Side chain choices in a minibinder for an ArsC family reductase

The target is an ArsC family reductase from Salinicola corii, and the sequence used may be one domain of it: MTITVYGIKTCDTCRKARRQLDELGIPYRYHDLREDGLDPQRLDAFLATAGWQTLLNTRSTTWRQLDAADKEPLDAERARELMLANPTLLKRPLLQRTGPASQDTLIVGFDPARYATLA
The starting minibinder, which was the first parent: GEYSYFEFMDILIRLLKRYGMMNPDMDDYVESFLYYYFYDDEDDYYDERRDFVRRLSEDEAFELFLRFVRSR
Every structure described here is a computed model, and every change in binding is a structure prediction model's judgement of the interface, not a laboratory measurement.

The first variant carried two edits, tyrosine 29 to histidine and arginine 72 to leucine. In the parent, Tyr29 on the binder's second helix packed against the target's Thr10. Arg72, in the loop at the chain's end, formed a salt bridge with the target's Asp12 and packed on it, though it also sat near the like-charged Arg15. The variant was predicted to bind far worse, so the parent was kept. The model settled on no trustworthy placement, so the new contacts cannot be read. Leucine cannot pair with Asp12 as arginine does, which may have contributed, but the two edits cannot be separated.

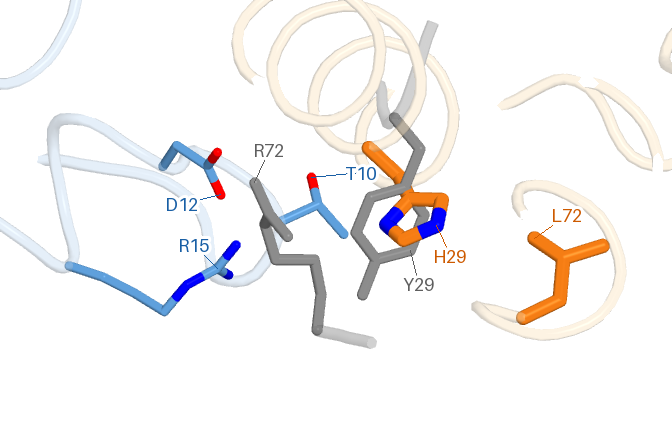
Close-up of tyrosine 29 to histidine and arginine 72 to leucine, laid onto the earlier design's pose, with the old side chains gray, the new ones orange and the target's Thr10, Asp12 and Arg15 blue. Each close-up shows one of several predicted models, with close polar atoms joined by dashes; the text goes by what most predictions agree on, which may be fewer bonds.

The next variant changed serine 32 to aspartate. Ser32 sits on the second helix, where its side chain hydrogen-bonded to the backbone of the target's Thr10. With aspartate there, the design was predicted to bind worse, and the parent stayed. Asp32 packed on the target's Cys11 and Asp12 and hydrogen-bonded to the backbone of Asp12, while the binder's Asp25 and Arg72 lost packing on Thr10 and Asp12. A likely reason is that the edit set a second negative charge close to the target's Asp12.

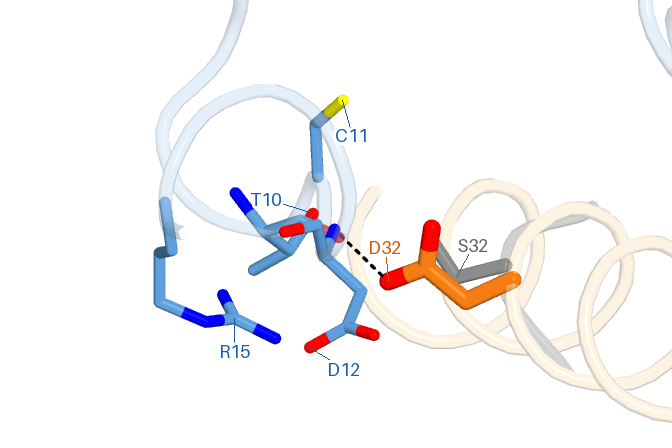
Close-up of serine 32 to aspartate, with the target's Thr10, Cys11, Asp12 and Arg15 drawn.

Two edits then came together: glutamate 31 to threonine and arginine 72 to methionine. Glu31, on the second helix, hydrogen-bonded to the target's Asn57, packed on Ser60 and formed a salt bridge with Arg92. Arg72 held its salt bridge with Asp12. This variant, too, was predicted to bind worse, and it was not carried forward. Thr31 still packed on Ser60 and hydrogen-bonded to Thr61, and Met72 packed on Thr10, Cys11, Asp12 and Arg15. Both salt bridges were gone, however, since neither new side chain is charged. That may explain the drop, without showing which edit mattered more.

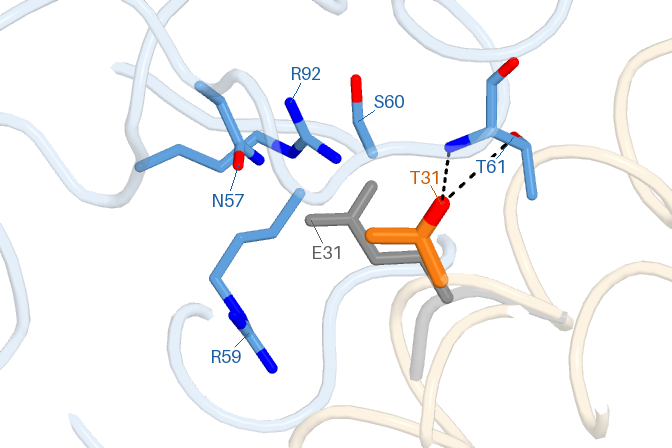
Close-up of glutamate 31 to threonine, with the target's Asn57, Arg59, Ser60, Thr61 and Arg92 drawn.

The same two positions were edited differently in the following variant, with glutamate 31 to aspartate and arginine 72 to isoleucine. The parent's contacts were as before: Glu31 with Asn57, Ser60 and Arg92, and Arg72 with Asp12. The prediction was binding about as good as the parent's, which was therefore retained. Asp31 packed on Ser60 and Thr61 and hydrogen-bonded to Thr61, but it no longer reached Arg92, and Ile72 made only slight contact with the target. Aspartate does keep the negative charge at position 31, which may have helped offset the lost salt bridges.

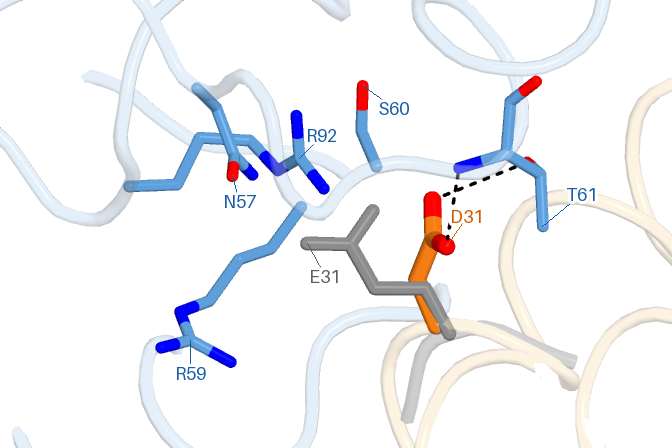
Close-up of glutamate 31 to aspartate, with the target's Asn57, Arg59, Ser60, Thr61 and Arg92 drawn.

Methionine 9 to alanine was a single edit on the first helix. Met9 packed against the target's Ser60, Thr61 and Arg64. Its replacement was predicted to bind far worse, and the parent stood. No reliable placement came out of the model, so there are no new contacts to compare. The probable cause is size: alanine has very little side chain with which to cover those three residues.

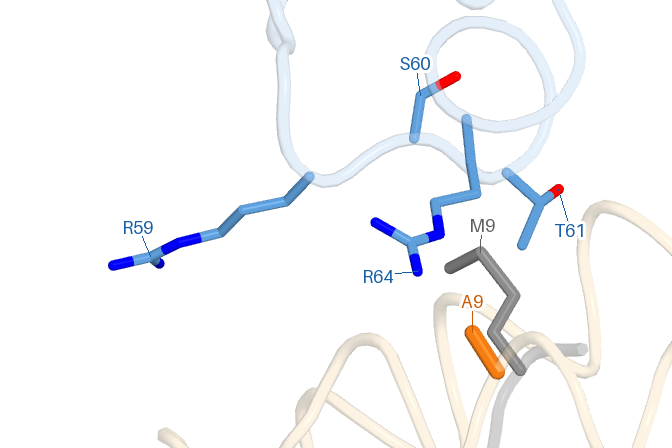
Close-up of methionine 9 to alanine, with the target's Arg59, Ser60, Thr61 and Arg64 drawn.

Another pair followed on the second helix, proline 24 to phenylalanine and tyrosine 35 to glutamate. Pro24 only grazed the target's Arg34, while Tyr35 packed on Thr13. Predicted binding was about level with the parent, which remained in place. Phe24 now packed on Arg34, but Glu35 made little contact with Thr13, and the binder's Asp28 and Glu42 lost a hydrogen bond to Thr10 and a salt bridge with Lys16. Gains and losses may have cancelled, though a pair cannot show what each edit did.

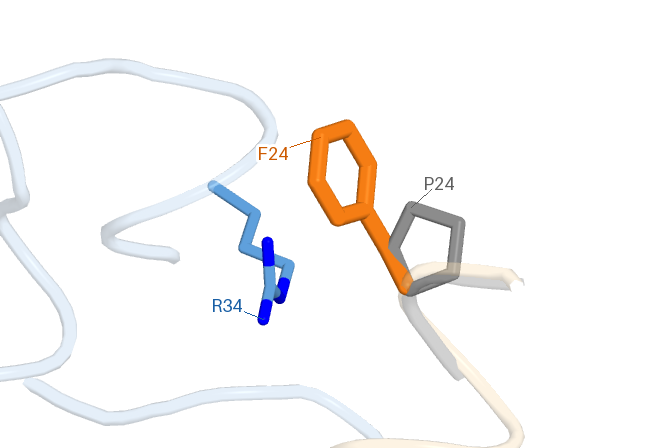
Close-up of proline 24 to phenylalanine, with the target's Arg34 drawn.

Tyrosine 5 to aspartate came next, on the first helix. Tyr5 packed on the target's Arg59, and its side chain hydrogen-bonded to that residue's backbone. The variant was predicted to bind far worse and was dropped. The model was not sure enough of the complex for Asp5's contacts to be described. Aspartate is much smaller and has no aromatic ring to lay against Arg59, which probably outweighed any benefit of its negative charge near that arginine.

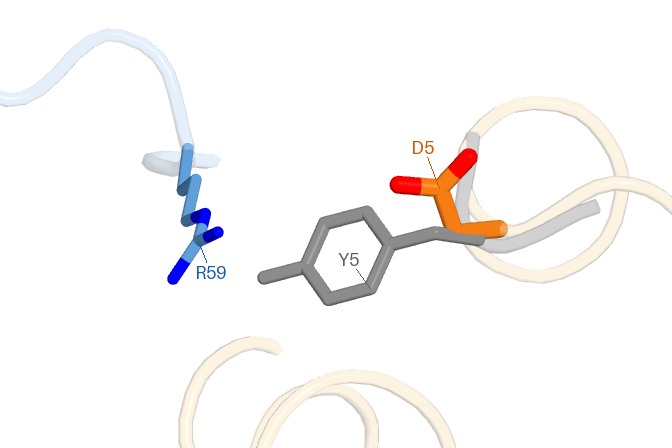
Close-up of tyrosine 5 to aspartate, with the target's Arg59 drawn.

Position 31 was then edited alone, glutamate 31 to lysine. The parent's Glu31 still had its hydrogen bond to Asn57, its packing on Ser60 and its salt bridge with Arg92. With lysine, the design was predicted to bind far worse, leaving the parent unchanged. Again no dependable placement emerged. The edit turned a negative charge into a positive one facing the target's Arg92, so attraction likely gave way to repulsion.

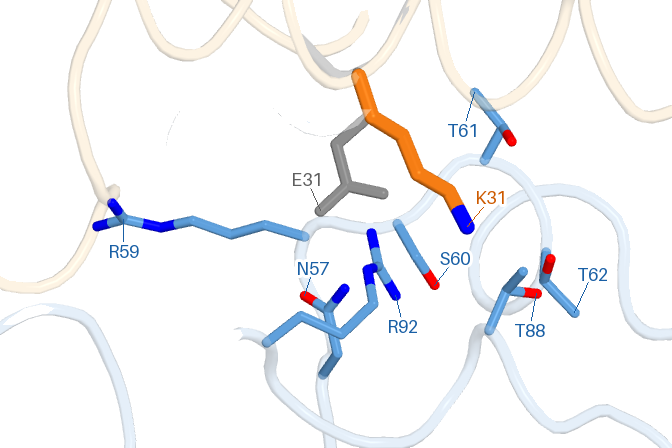
Close-up of glutamate 31 to lysine, laid onto the earlier design's pose, with the target's Asn57, Arg59, Ser60, Thr61, Thr62, Thr88 and Arg92 drawn.

A further variant joined glutamate 31 to isoleucine with aspartate 40 to phenylalanine. Glu31 made the contacts just described, and Asp40, in the loop after the second helix, formed a salt bridge with the target's Lys16. The pair was predicted to bind far worse, and the parent was kept. Where the new side chains would lie is uncertain. Both edits swapped an acid that paired with a basic target residue for an uncharged, greasy side chain, a plausible reason that does not divide the blame.

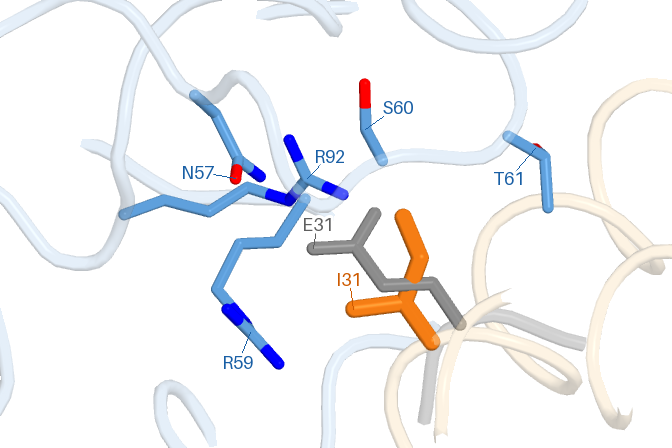
Close-up of glutamate 31 to isoleucine, with the target's Asn57, Arg59, Ser60, Thr61 and Arg92 drawn.

Isoleucine 13 to leucine was a subtle edit on the first helix. Ile13 packed on the target's Thr61 and Gln65. The variant was predicted to bind better, and it became the new parent. Leu13 packed on the same two residues, while a few contacts elsewhere, among them Asp28's hydrogen bond to Thr10, dropped out. The two side chains are equally greasy and differ only in shape, so the contacts do not explain the gain.

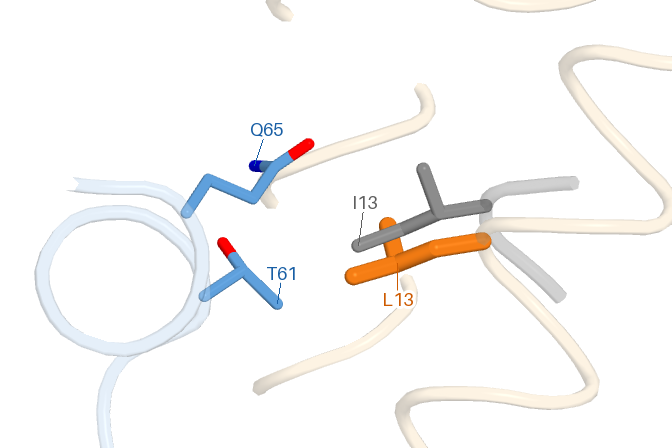
Close-up of isoleucine 13 to leucine, with the target's Thr61 and Gln65 drawn.

On this parent, proline 24 was changed to glutamate. Pro24, at the start of the second helix, still made only slight contact with the target's Arg34. The result was predicted to bind about as well as the parent, so it was not adopted. Glu24 packed on Arg34 and formed a salt bridge with it, as opposite charges should. Why this brought no clear gain is not evident from the contacts.

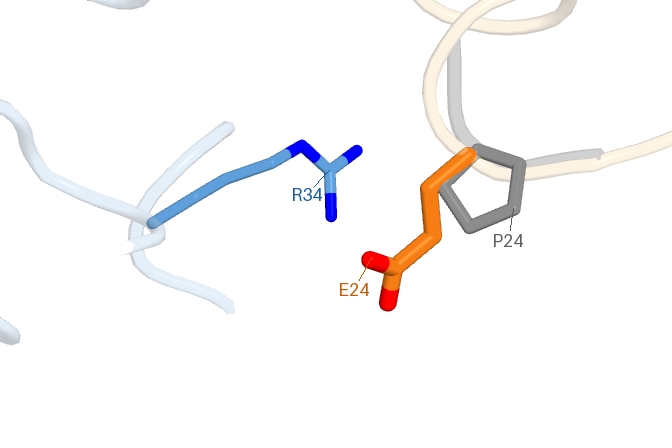
Close-up of proline 24 to glutamate, with the target's Arg34 drawn.

Phenylalanine 68 to asparagine and arginine 72 to leucine were tried together. Phe68, on the fourth helix, just brushed the target's Asp12, and Arg72 formed its salt bridge with that same residue. The variant was predicted to bind far worse, and the parent was retained. The model gave no firm placement. Leucine removes the charge that paired with Asp12, and asparagine is smaller and more polar than phenylalanine. Either change could have hurt.

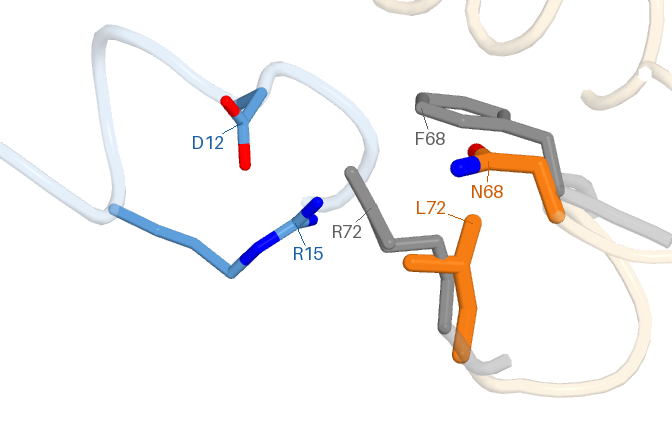
Close-up of arginine 72 to leucine and phenylalanine 68 to asparagine, with the target's Asp12 and Arg15 drawn.

Methionine 22 to lysine altered the loop between the first two helices. Met22 had no lasting contact with the target. The edited design was predicted to bind better and took over as parent. Lys22 hydrogen-bonded to the target's Gln65, though Asp27 lost a hydrogen bond to Thr61. A polar side chain that can engage Gln65, where methionine made no contact, is the likely source of the gain.

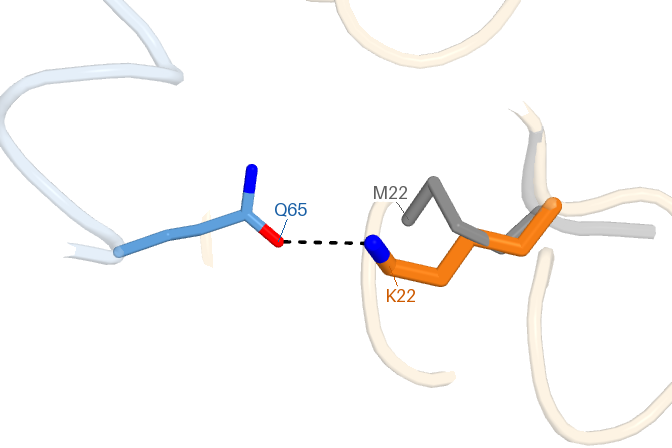
Close-up of methionine 22 to lysine, with the target's Gln65 drawn.

The next pair was phenylalanine 6 to leucine and aspartate 27 to asparagine. Phe6, on the first helix, packed on the target's Arg59 and Arg64. Asp27, on the second, hydrogen-bonded to Thr61 through its backbone and to Gln65 through its side chain. Together the edits were predicted to bind worse, so the parent held. Asn27 kept both hydrogen bonds, but Leu6 packed only on Arg64, and Lys22 lost its bond to Gln65. Leucine's smaller, non-aromatic side chain may be part of the cause, but the asparagine cannot be cleared.

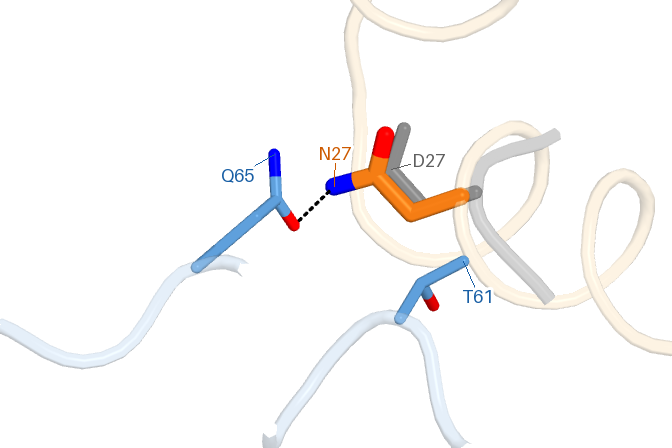
Close-up of aspartate 27 to asparagine, with the target's Thr61 and Gln65 drawn.

Phenylalanine 6 to tryptophan was paired with lysine 22 to tyrosine. Phe6 packed on Arg59 and Arg64, and Lys22 hydrogen-bonded to Gln65. This variant was predicted to bind far worse and went no further. Trp6 still packed on both arginines, but Tyr22 made no steady contact with the target. Elsewhere, Asp25 lost its salt bridge with Lys9, although Asp28 regained a hydrogen bond to Thr10. Losing the Lys22 contact probably contributed, but the effect of the bulkier tryptophan cannot be told apart from it.

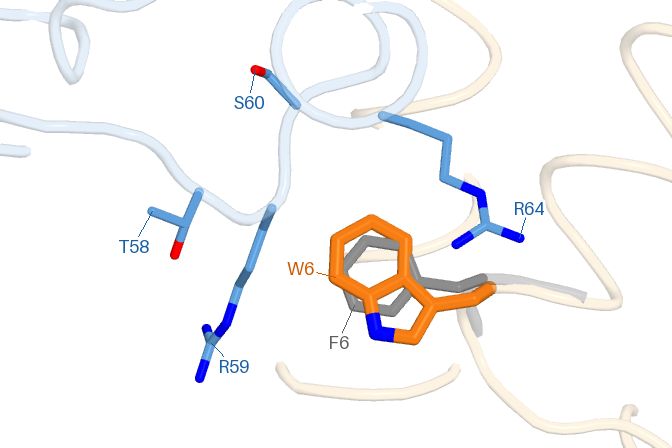
Close-up of phenylalanine 6 to tryptophan, with the target's Thr58, Arg59, Ser60 and Arg64 drawn.

Proline 24 to glutamate was then combined with tyrosine 46 to isoleucine. In this parent Pro24 packed on Arg34, while Tyr46, on the third helix, had no steady contact with the target. The pair was predicted to bind better and became the parent. Glu24 packed on Arg34 and added a salt bridge, and Ile46 stayed clear of the target. The new charge pairing may have helped, but the same glutamate made little difference alone in an earlier parent, so the gain cannot be assigned to either edit.

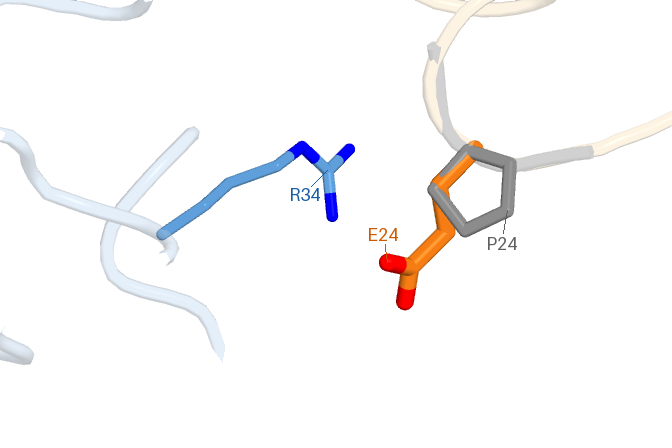
Close-up of proline 24 to glutamate, with the target's Arg34 drawn.

Aspartate 27 to histidine was tested on that parent. Asp27 hydrogen-bonded to Thr61 through its backbone and to Gln65 through its side chain. The variant was predicted to bind far worse, and the parent remained. His27 kept those bonds and even added a hydrogen bond and packing to Thr61, so the contacts do not account for the loss. One possibility is that removing a negative charge costs something at a site rich in lysine and arginine.

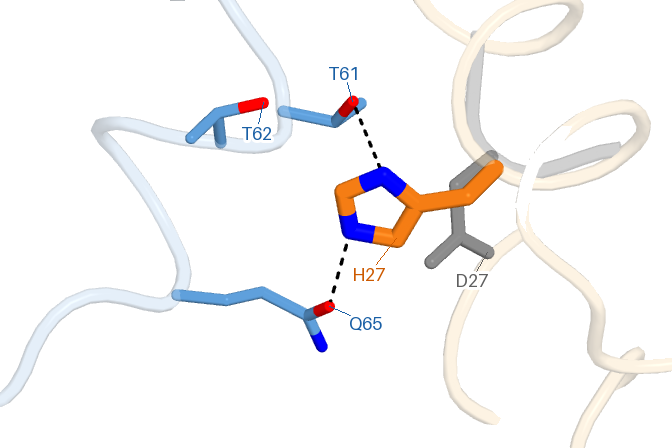
Close-up of aspartate 27 to histidine, with the target's Thr61, Thr62 and Gln65 drawn.

The best design overall was therefore the parent carrying leucine 13, lysine 22, glutamate 24 and isoleucine 46, predicted to bind far better than the starting design: GEYSYFEFMDILLRLLKRYGMKNEDMDDYVESFLYYYFYDDEDDYIDERRDFVRRLSEDEAFELFLRFVRSR

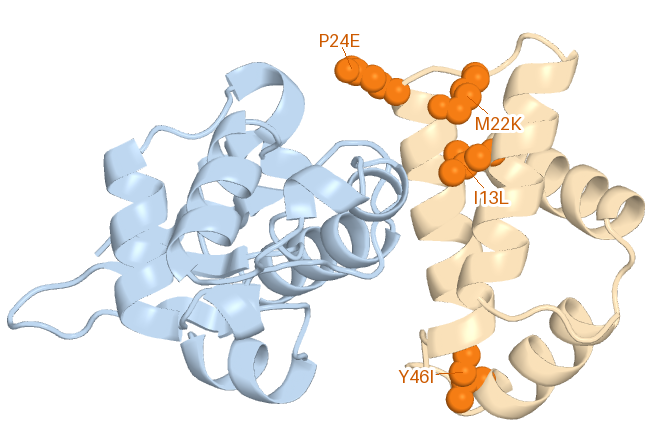
The whole final complex, with the target pale blue, the binder pale orange and the side chains that differ from the start shown as orange spheres.

What the predictions favor for this target is a binder that matches a strongly basic surface with acids and covers the gaps with well-sized side chains. On the first helix, they favor tyrosine at 5 and methionine at 9, against Arg59 and the Ser60 to Arg64 stretch; aspartate and alanine there fared very badly. Leucine is preferred to isoleucine at 13. Phenylalanine at 6 looks worth keeping, though both replacements were tested only alongside other edits.

On the second helix, position 31 should carry an acid, near Arg92. Lysine alone was strongly disfavored, the uncharged choices did poorly in pairs, and aspartate was tolerated in one. Aspartate suits 27, where histidine was costly, while more acid at 32, beside the target's own Asp12, was not welcome. Glutamate at 24 can pair with Arg34, but its benefit is unproven. In the loops, lysine at 22 suits Gln65. Arginine at 72 is the cautious choice opposite Asp12: leucine appeared in two failing pairs, yet isoleucine was tolerated in another. The acids at 10, 25, 28 and 42 also face basic target residues, but they were never edited, so their importance is only expected.